Side-chain changes in a minibinder against a gammaproteobacterial cytoplasmic protein

The target is a cytoplasmic protein from Gammaproteobacteria, or possibly one domain of it: MDIPYQAIPKETLSNMIEEFVTRDGTDYGECELSLEEKVVQVMSLLKQGKAAIQYDESMEICEIVLLT

The starting design is a minibinder of 79 residues: SPNFSAEQLRRVRNMAKILASQMRKLARRIPGPDAALRKLRREFVDRFRKVHGEDLARLYERKAQEALEEVEEEVRRAQ

The two are predicted to dock like this:
Amino acid sequence: MDIPYQAIPKETLSNMIEEFVTRDGTDYGECELSLEEKVVQVMSLLKQGKAAIQYDESMEICEIVLLT
Amino acid sequence: SPNFSAEQLRRVRNMAKILASQMRKLARRIPGPDAALRKLRREFVDRFRKVHGEDLARLYERKAQEALEEVEEEVRRAQ
């Protein structure tokens, strides 16, 4: 179920995005993006509708998911 | 008094679940989290009001208070 990211306080949203980019385990060996640059990128994807925040009821956690 | 749509009620419910999830995460990271939990509830309610308006925010505030009380009880039981 989709959660409007606009309703999440900005600091909380930033923290959720930071956890997503670090926990996702993405290997940046070929990329020079800093943590802050990755956060800005994910924020842009949310704004474009290319990512969403979804609540996993079984785990009772919020997850950022990339939409194709 | 406003009759809220099913979509508005879903927004309230979902945002209360997000708040509770964030509260539990915060409670695991710091000792004595009560003040931080109340601050988080306030921030979520204030943001919700700006995005969705006063009437729906009054309902959300009640749900956010319920979430806070639930998490505070969980913290007490874990001590």
């Amino acid at each position: 179920m989709d959660i409007p990211y606009q309703a999440i306080p900005k600091e909380t949203l930033s923290n959720m995005i930071e956890e997503f980019v670090t926990r996702d385990g993405t290997d940046y060996g070929e990329c020079e993006l800093s943590l802050e640059e990755k956060v800005v990128q994910v924020m842009s994807l949310l704004k474009q509708g290319k990512a969403a925040i979804q609540y996993d009821e079984s785990m009772e956690i919020c997850e950022i998911v990339l939409l194709t | 008094s406003p009759n809220f749509s099913a979509e508005q009620l879903r927004r309230v419910r979902n945002m209360a679940k997000i708040l509770a999830s964030q509260m539990r995460k915060l409670a695991r990271r710091i000792p004595g989290p009560d003040a931080a939990l109340r601050k988080l509830r306030r921030e979520f309610v204030d943001r919700f009001r700006k995005v969705h308006g006063e009437d729906l925010a009054r309902l959300y505030e009640r749900k956010a208070q319920e979430a806070l009380e639930e998490v505070e009880e969980e913290v007490r039981r874990a001590q």

All structures and outcomes described here are computed rather than measured, and real binding may differ.

1. The first candidate changes R to A at position 41, in the binder's second helix, where the arginine has no lasting contact with the target. After this change, the binder is predicted to hold on about as tightly as the starting design does. The alanine makes no contact either, which suggests that the long side chain is dispensable. The starting design is retained.

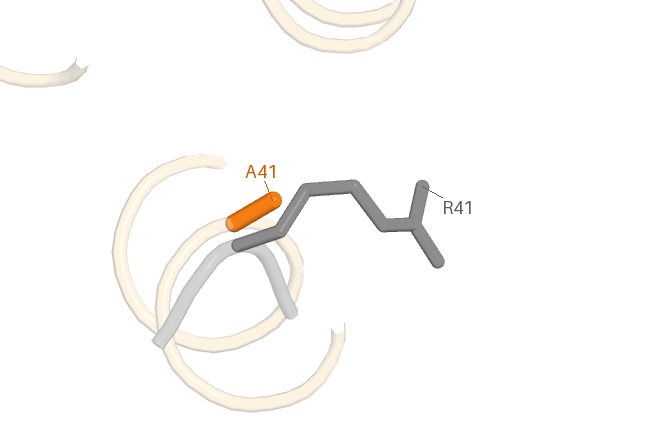
R to A at position 41, with the old side chain gray and the new one orange; target residues, blue in close-ups, are too distant to be drawn. The close-ups each come from a single predicted structure, whose polar contacts are dashed; only those that persist from model to model count as bonds in the text.

2. Binder R47, in the second helix, hydrogen-bonds to the backbone of target Q6 and rests against target A7 and P9. Changing R to E at position 47 is predicted to preserve affinity, and the change is not kept. Glutamate retains the packing but loses the hydrogen bond, while binder M15 gains contact with target I8. A positive charge therefore seems unnecessary here.

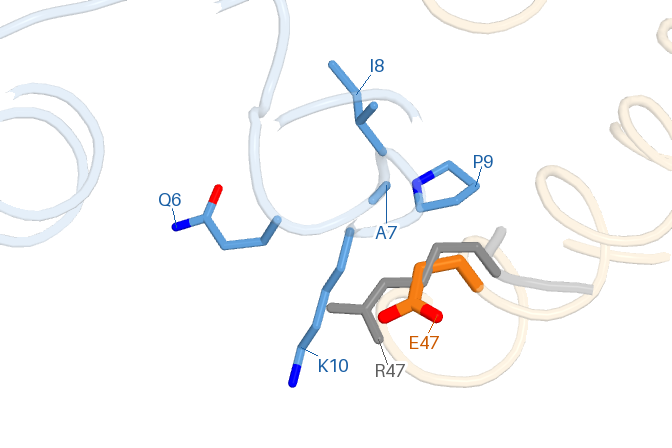
R to E at position 47, beside target Q6, A7, I8, P9 and K10.

3. Changing F to I at position 44 replaces a ring on the second helix that lies against target P9 and T12. In terms of predicted binding, this is a large step backward, and phenylalanine stays. The binder can no longer be placed reliably on the target, so new contacts cannot be assigned. A shorter, branched side chain probably cannot cover the surface that the flat ring does.

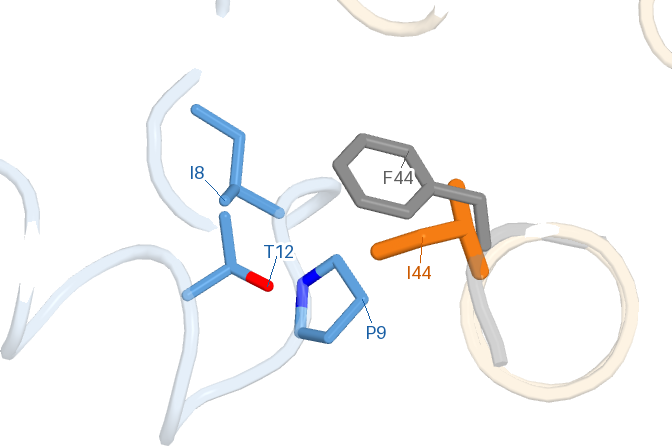
F to I at position 44, laid onto the earlier design's pose, with target I8, P9 and T12.

4. This candidate changes R to Q at position 47, where arginine bonds to the backbone of target Q6 and touches target A7 and P9. As a result, predicted affinity increases, and this becomes the best design so far. Glutamine makes the same contacts, so they do not explain the gain. One possibility is that a shorter, neutral side chain supplies the hydrogen bond at less cost in flexibility.

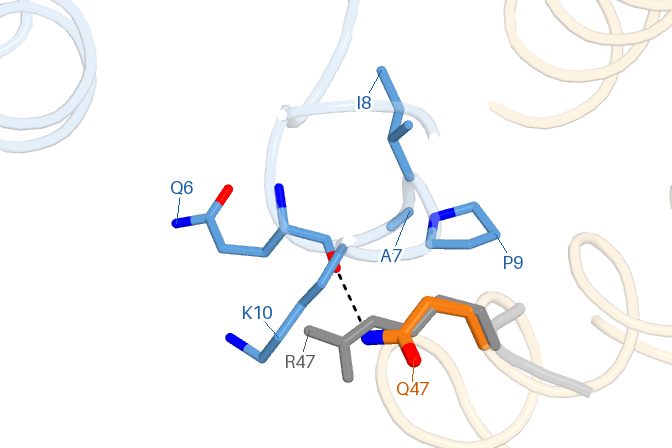
R to Q at position 47, alongside the target stretch from Q6 to K10.

5. Two changes come together: A to P at position 6, in the first helix and without steady target contact, and H to F at position 52, where the second helix grazes target P4 and A7. Were the binder to take on both, the expected result would be an improvement in binding, and both are carried forward. Binder F52 settles against target P4 and A7, while binder P6 stays out of the interface. A nonpolar ring plausibly suits that nonpolar patch, although proline might also help by stiffening the start of its helix.

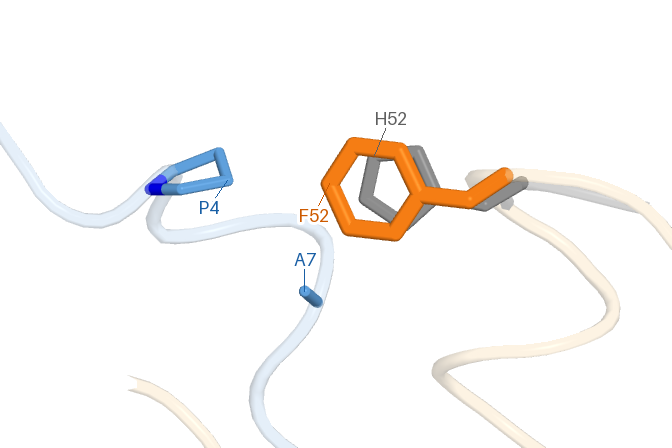
H to F at position 52, with target P4 and A7.

6. The next candidate changes R to M at position 11 and M to Q at position 23, both first-helix sites that lack steady contact with the target. After these changes, the modelled binder holds on more tightly than the best design so far, and both are kept. Binder M11 now meets target P4, whereas binder Q23 makes no contact. The added hydrophobic packing is a plausible cause, but neither change is tested alone.

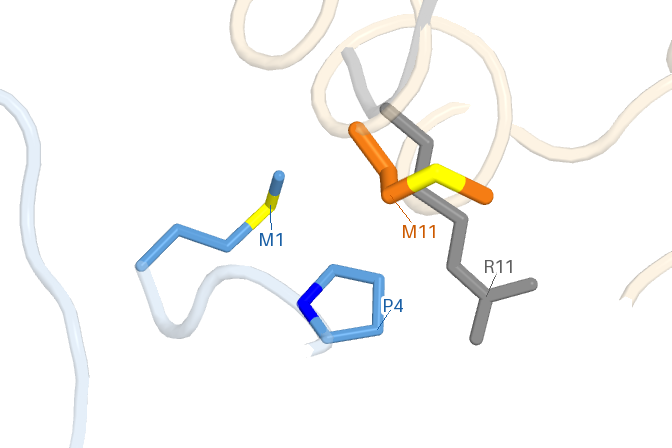
R to M at position 11, with target M1 and P4.

7. In the first helix, binder M15 touches target A7, and binder Q22 touches target T12 and M16. Changing M to I at position 15 and Q to I at position 22 is predicted to reduce affinity sharply, and the pair is discarded. No dependable bound arrangement emerges. Isoleucine branches close to the backbone and may fit poorly at either site, but the loss cannot be assigned to one of them.

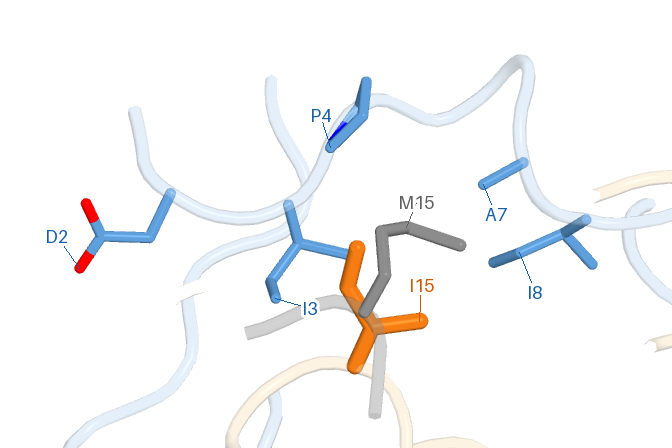
M to I at position 15, with target D2, I3, P4, A7 and I8.

8. Changing Q to F at position 47 replaces the amide that bonds to the backbone of target Q6 and lies on target A7 and P9. For computed binding, this is a major step backward, so glutamine remains. The ring touches target A7, I8, P9 and K10 but forms no hydrogen bond. Since glutamate gives up that bond without penalty in candidate 2, the ring's bulk or nonpolar character probably contributes to the loss.

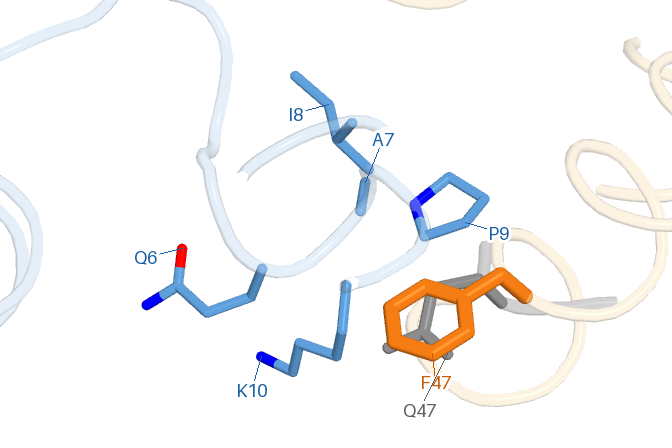
Q to F at position 47, beside target residues Q6 through K10.

9. This candidate changes M to L at position 15, which contacts target A7, and I to L at position 18, a first-helix site against target I3 and C62. Predicted affinity holds, and neither change is adopted. Binder L15 reaches target I3, P4 and A7, and binder L18 reaches target I3, I8, M16 and C62. The wider contact brings no advantage, perhaps because the original hydrophobic residues already fill this region adequately.

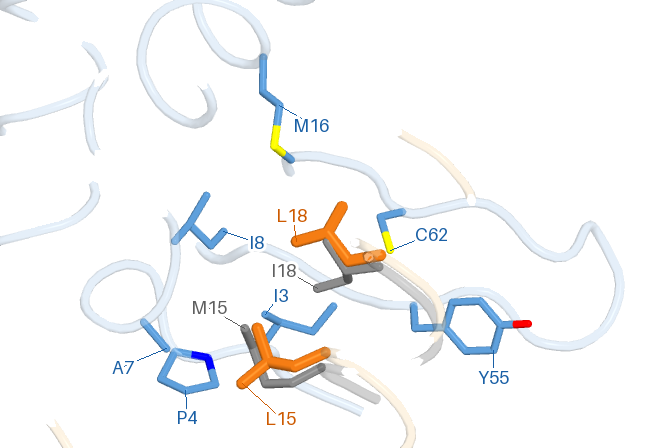
I to L at position 18 and M to L at position 15, with target I3, P4, A7, I8, M16, Y55 and C62.

10. Binder L40, in the second helix, only brushes target T12. Were the binder to change L to I at position 40, the expected result would be essentially unchanged binding, and leucine is retained. Isoleucine makes the same glancing contact, consistent with a peripheral site that accepts either shape.

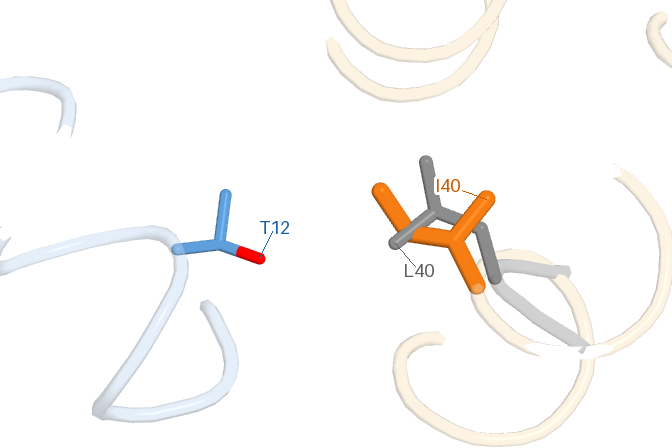
L to I at position 40, next to target T12.

11. The changes here are Q to D at position 22, which lies against target T12 and M16, and E to I at position 43, where the second helix meets target P9. After both, the binder is predicted to hold on far more loosely than the best design so far, and they are dropped. Binder D22 hydrogen-bonds to target T12 but no longer reaches target M16, while binder I43 still meets the proline. A short, charged side chain may be costly to bury at position 22, though the isoleucine could also be responsible.

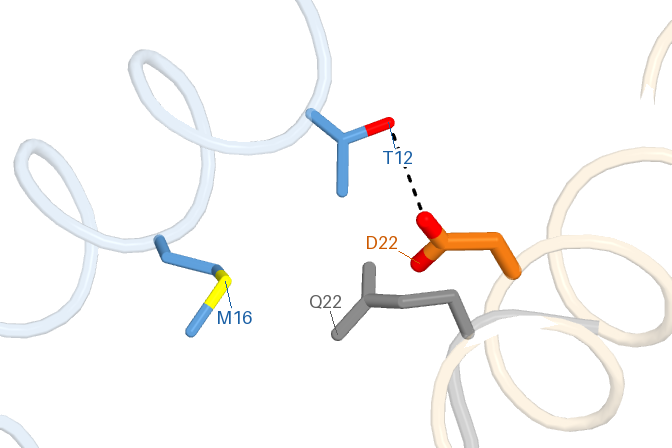
Q to D at position 22, with target T12 and M16.

12. Binder I18 contacts target I3 and C62, and binder F44 now covers target I8, P9 and T12. Changing I to M at position 18 and F to Y at position 44 is predicted to reduce affinity, so neither is kept. The methionine adds target I8 to its contacts, while the tyrosine loses it and hydrogen-bonds to target T12. Binder S21 gains a bond to the backbone of target E60, and binder Q22 leaves target M16. The new polar contacts may not repay the altered packing, whichever change is responsible.

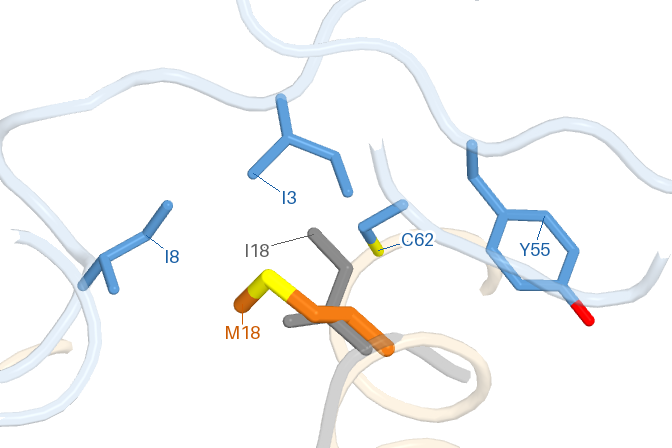
I to M at position 18, with target I3, I8, Y55 and C62.

13. Changing I to R at position 18 again replaces the side chain lying on target I3 and C62. In terms of modelled binding, this is a large setback, and isoleucine stays. The binder sits differently on the target, with the arginine against target M1 and in a salt bridge with target E57. The likely reading is that the original hydrophobic site cannot accommodate a charge.

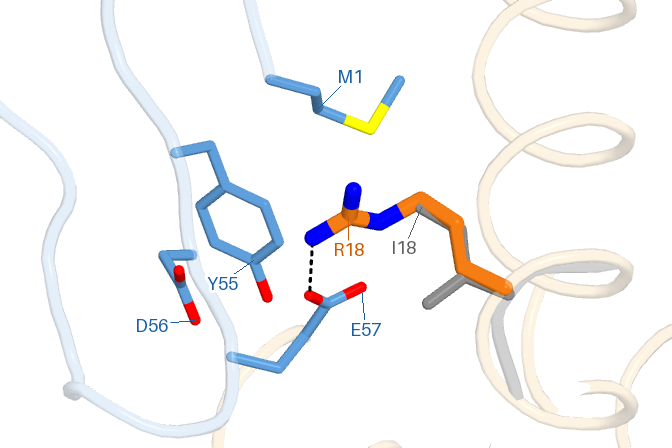
I to R at position 18, with the old binder laid onto the new pose, near target M1, Y55, D56 and E57.

14. This candidate changes R to W at position 10, where the first helix touches target M1. With tryptophan in place, computed affinity holds, and the best design so far is unchanged. The ring contacts target M1 and I3, binder E7 gains target M1, and binder M15 gains target I3 and I8. These additions do not explain the neutral result, although packing near a chain end may be worth little.

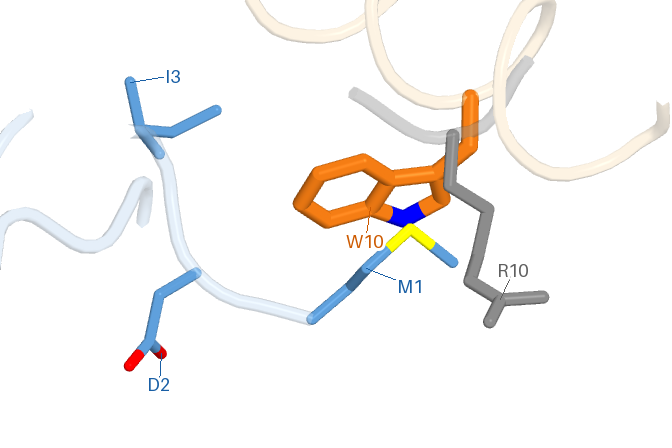
R to W at position 10, with target M1, D2 and I3.

15. The next pair is L to H at position 40, which skims target T12, and F to Y at position 44, which covers target I8, P9 and T12. Were the binder to take on both, the predicted result would be a severe loss of binding, so they are set aside. The histidine has no steady contact. As in candidate 12, tyrosine bonds to target T12 but loses target I8, and binder Q22 loses target M16. This repetition suggests that the hydroxyl disturbs packing, but tyrosine is never tested alone.

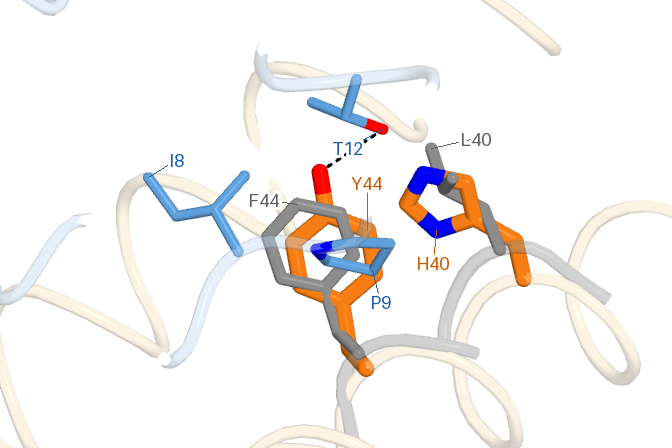
F to Y at position 44 and L to H at position 40, with target I8, P9 and T12.

16. Binder N14, in the first helix, rests on target I3. After a change of N to I at position 14, the binder is expected to hold on more tightly than the best design so far, and the change is carried forward. Isoleucine packs against target M1, Y55 and E57, and salt bridges form from binder R10 to target E57 and from binder K17 to target E60. Binder M11 shifts from target P4 to I3, and binder Q22 loses target M16. A nonpolar side chain probably suits the target's methionine and tyrosine better than an amide, and may help align the neighbouring charges.

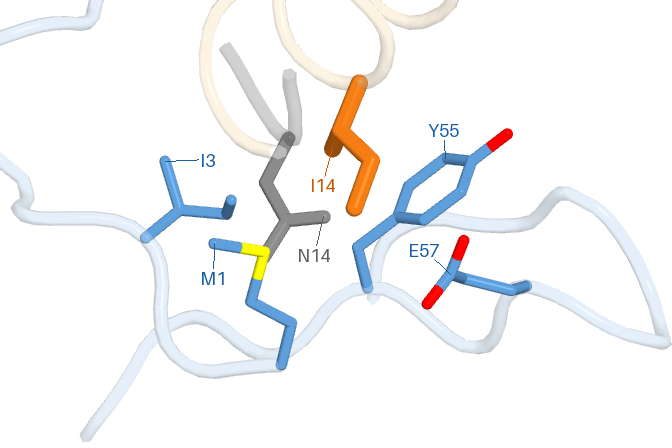
N to I at position 14, with target M1, I3, Y55 and E57.

17. Binder I14 now touches target M1, Y55 and E57, and binder Q22 touches target T12. Changing I to M at position 14 and Q to Y at position 22 is predicted to lower affinity, and the pair is not adopted. Methionine adds target I3 and tyrosine adds target M16, while binder M11 gains target P4 and binder M15 gains target I3 and I8. The contacts do not account for the loss, which might reflect methionine's flexibility or tyrosine's bulk.

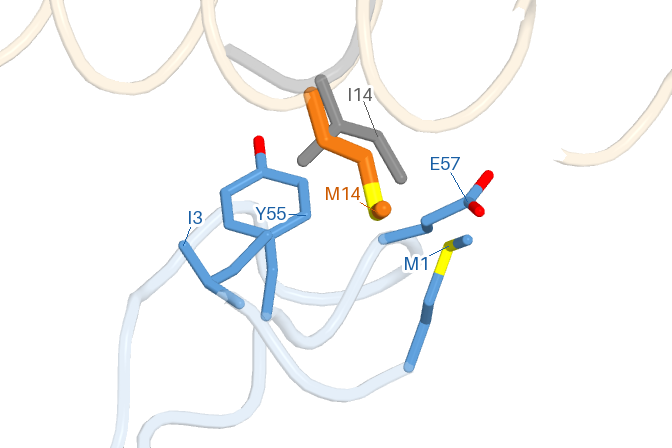
I to M at position 14, among target M1, I3, Y55 and E57.

18. This candidate combines Q to E at position 22, which contacts target T12, with R to A at position 41, outside the interface. In terms of predicted binding, the pair is neither a gain nor a loss, and it is not kept. Glutamate still lies on target T12, and alanine remains out of contact. Position 22 thus appears to tolerate a negative charge on a side chain of glutamine's length.

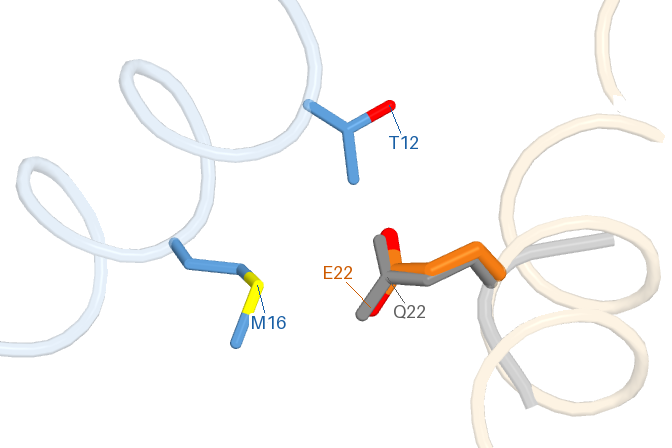
Q to E at position 22, with target T12 and M16.

19. The changes are I to R at position 14, against target M1, Y55 and E57, and Q to E at position 47, which bonds to the backbone of target Q6 and touches target A7 and P9. As a result, predicted affinity decreases steeply, and both are rejected. Arginine contacts target M1 and I3, while glutamate keeps the packing without the hydrogen bond. Binder R10 loses its salt bridge to target E57, and binder M11 moves from target I3 back to P4. Each change removes an earlier favourable residue, so both may contribute.

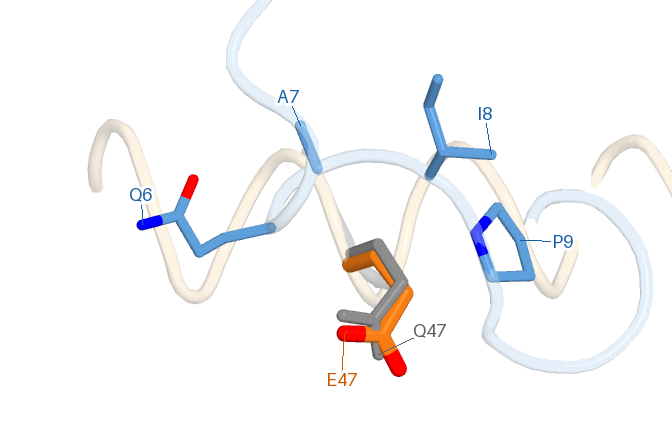
Q to E at position 47, with target Q6, A7, I8 and P9.

The best design overall is candidate 16: SPNFSPEQLRMVRIMAKILASQQRKLARRIPGPDAALRKLRREFVDQFRKVFGEDLARLYERKAQEALEEVEEEVRRAQ

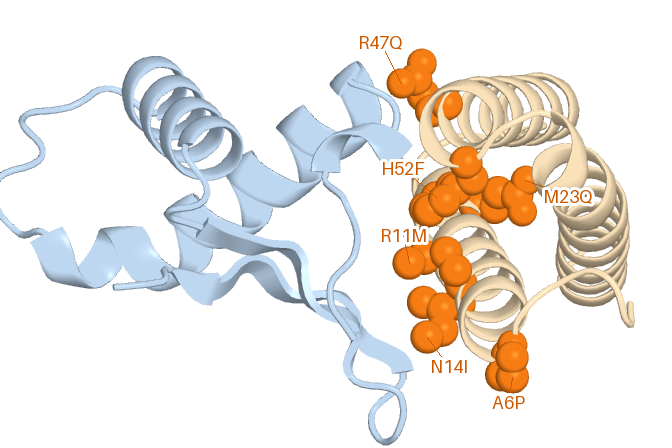
The whole final complex, with the target pale blue, the binder pale orange and the side chains that differ from the start as orange spheres.

This design carries P6, M11, I14, Q23, Q47 and F52, and it is predicted to bind far better than the starting design, with a confidently modelled interface. Only the gains from I14 and Q47 are isolated, since the other changes arrive in pairs.

On the binder's first helix, the predictions favour a hydrophobic face: M11 against target M1 and I3, I14 against target M1 and Y55, M15 against target A7, and I18 against target I3, Y55 and C62. Leucines at positions 15 and 18 are tolerated together. Positive residues border this face, with binder R10 and R13 pairing with target E57, binder K17 with target E60, and binder K25 with target E19. Position 22 accepts glutamine or glutamate against target T12. On the second helix, the predictions favour phenylalanine at position 44 over target P9 and T12, and glutamine at position 47 reaching the backbone of target Q6, with nonpolar binder V51 and F52 around target P4.

The predictions argue most directly against arginine at position 18, isoleucine at 44 and phenylalanine at 47. On the weaker evidence of paired changes, they also discourage tyrosine at 44, arginine or methionine at 14, isoleucine at 15, and isoleucine, aspartate or tyrosine at 22. Added contacts alone often bring no predicted benefit against this target, which appears to favour well-fitted nonpolar side chains at the centre of the interface and charges at its edge.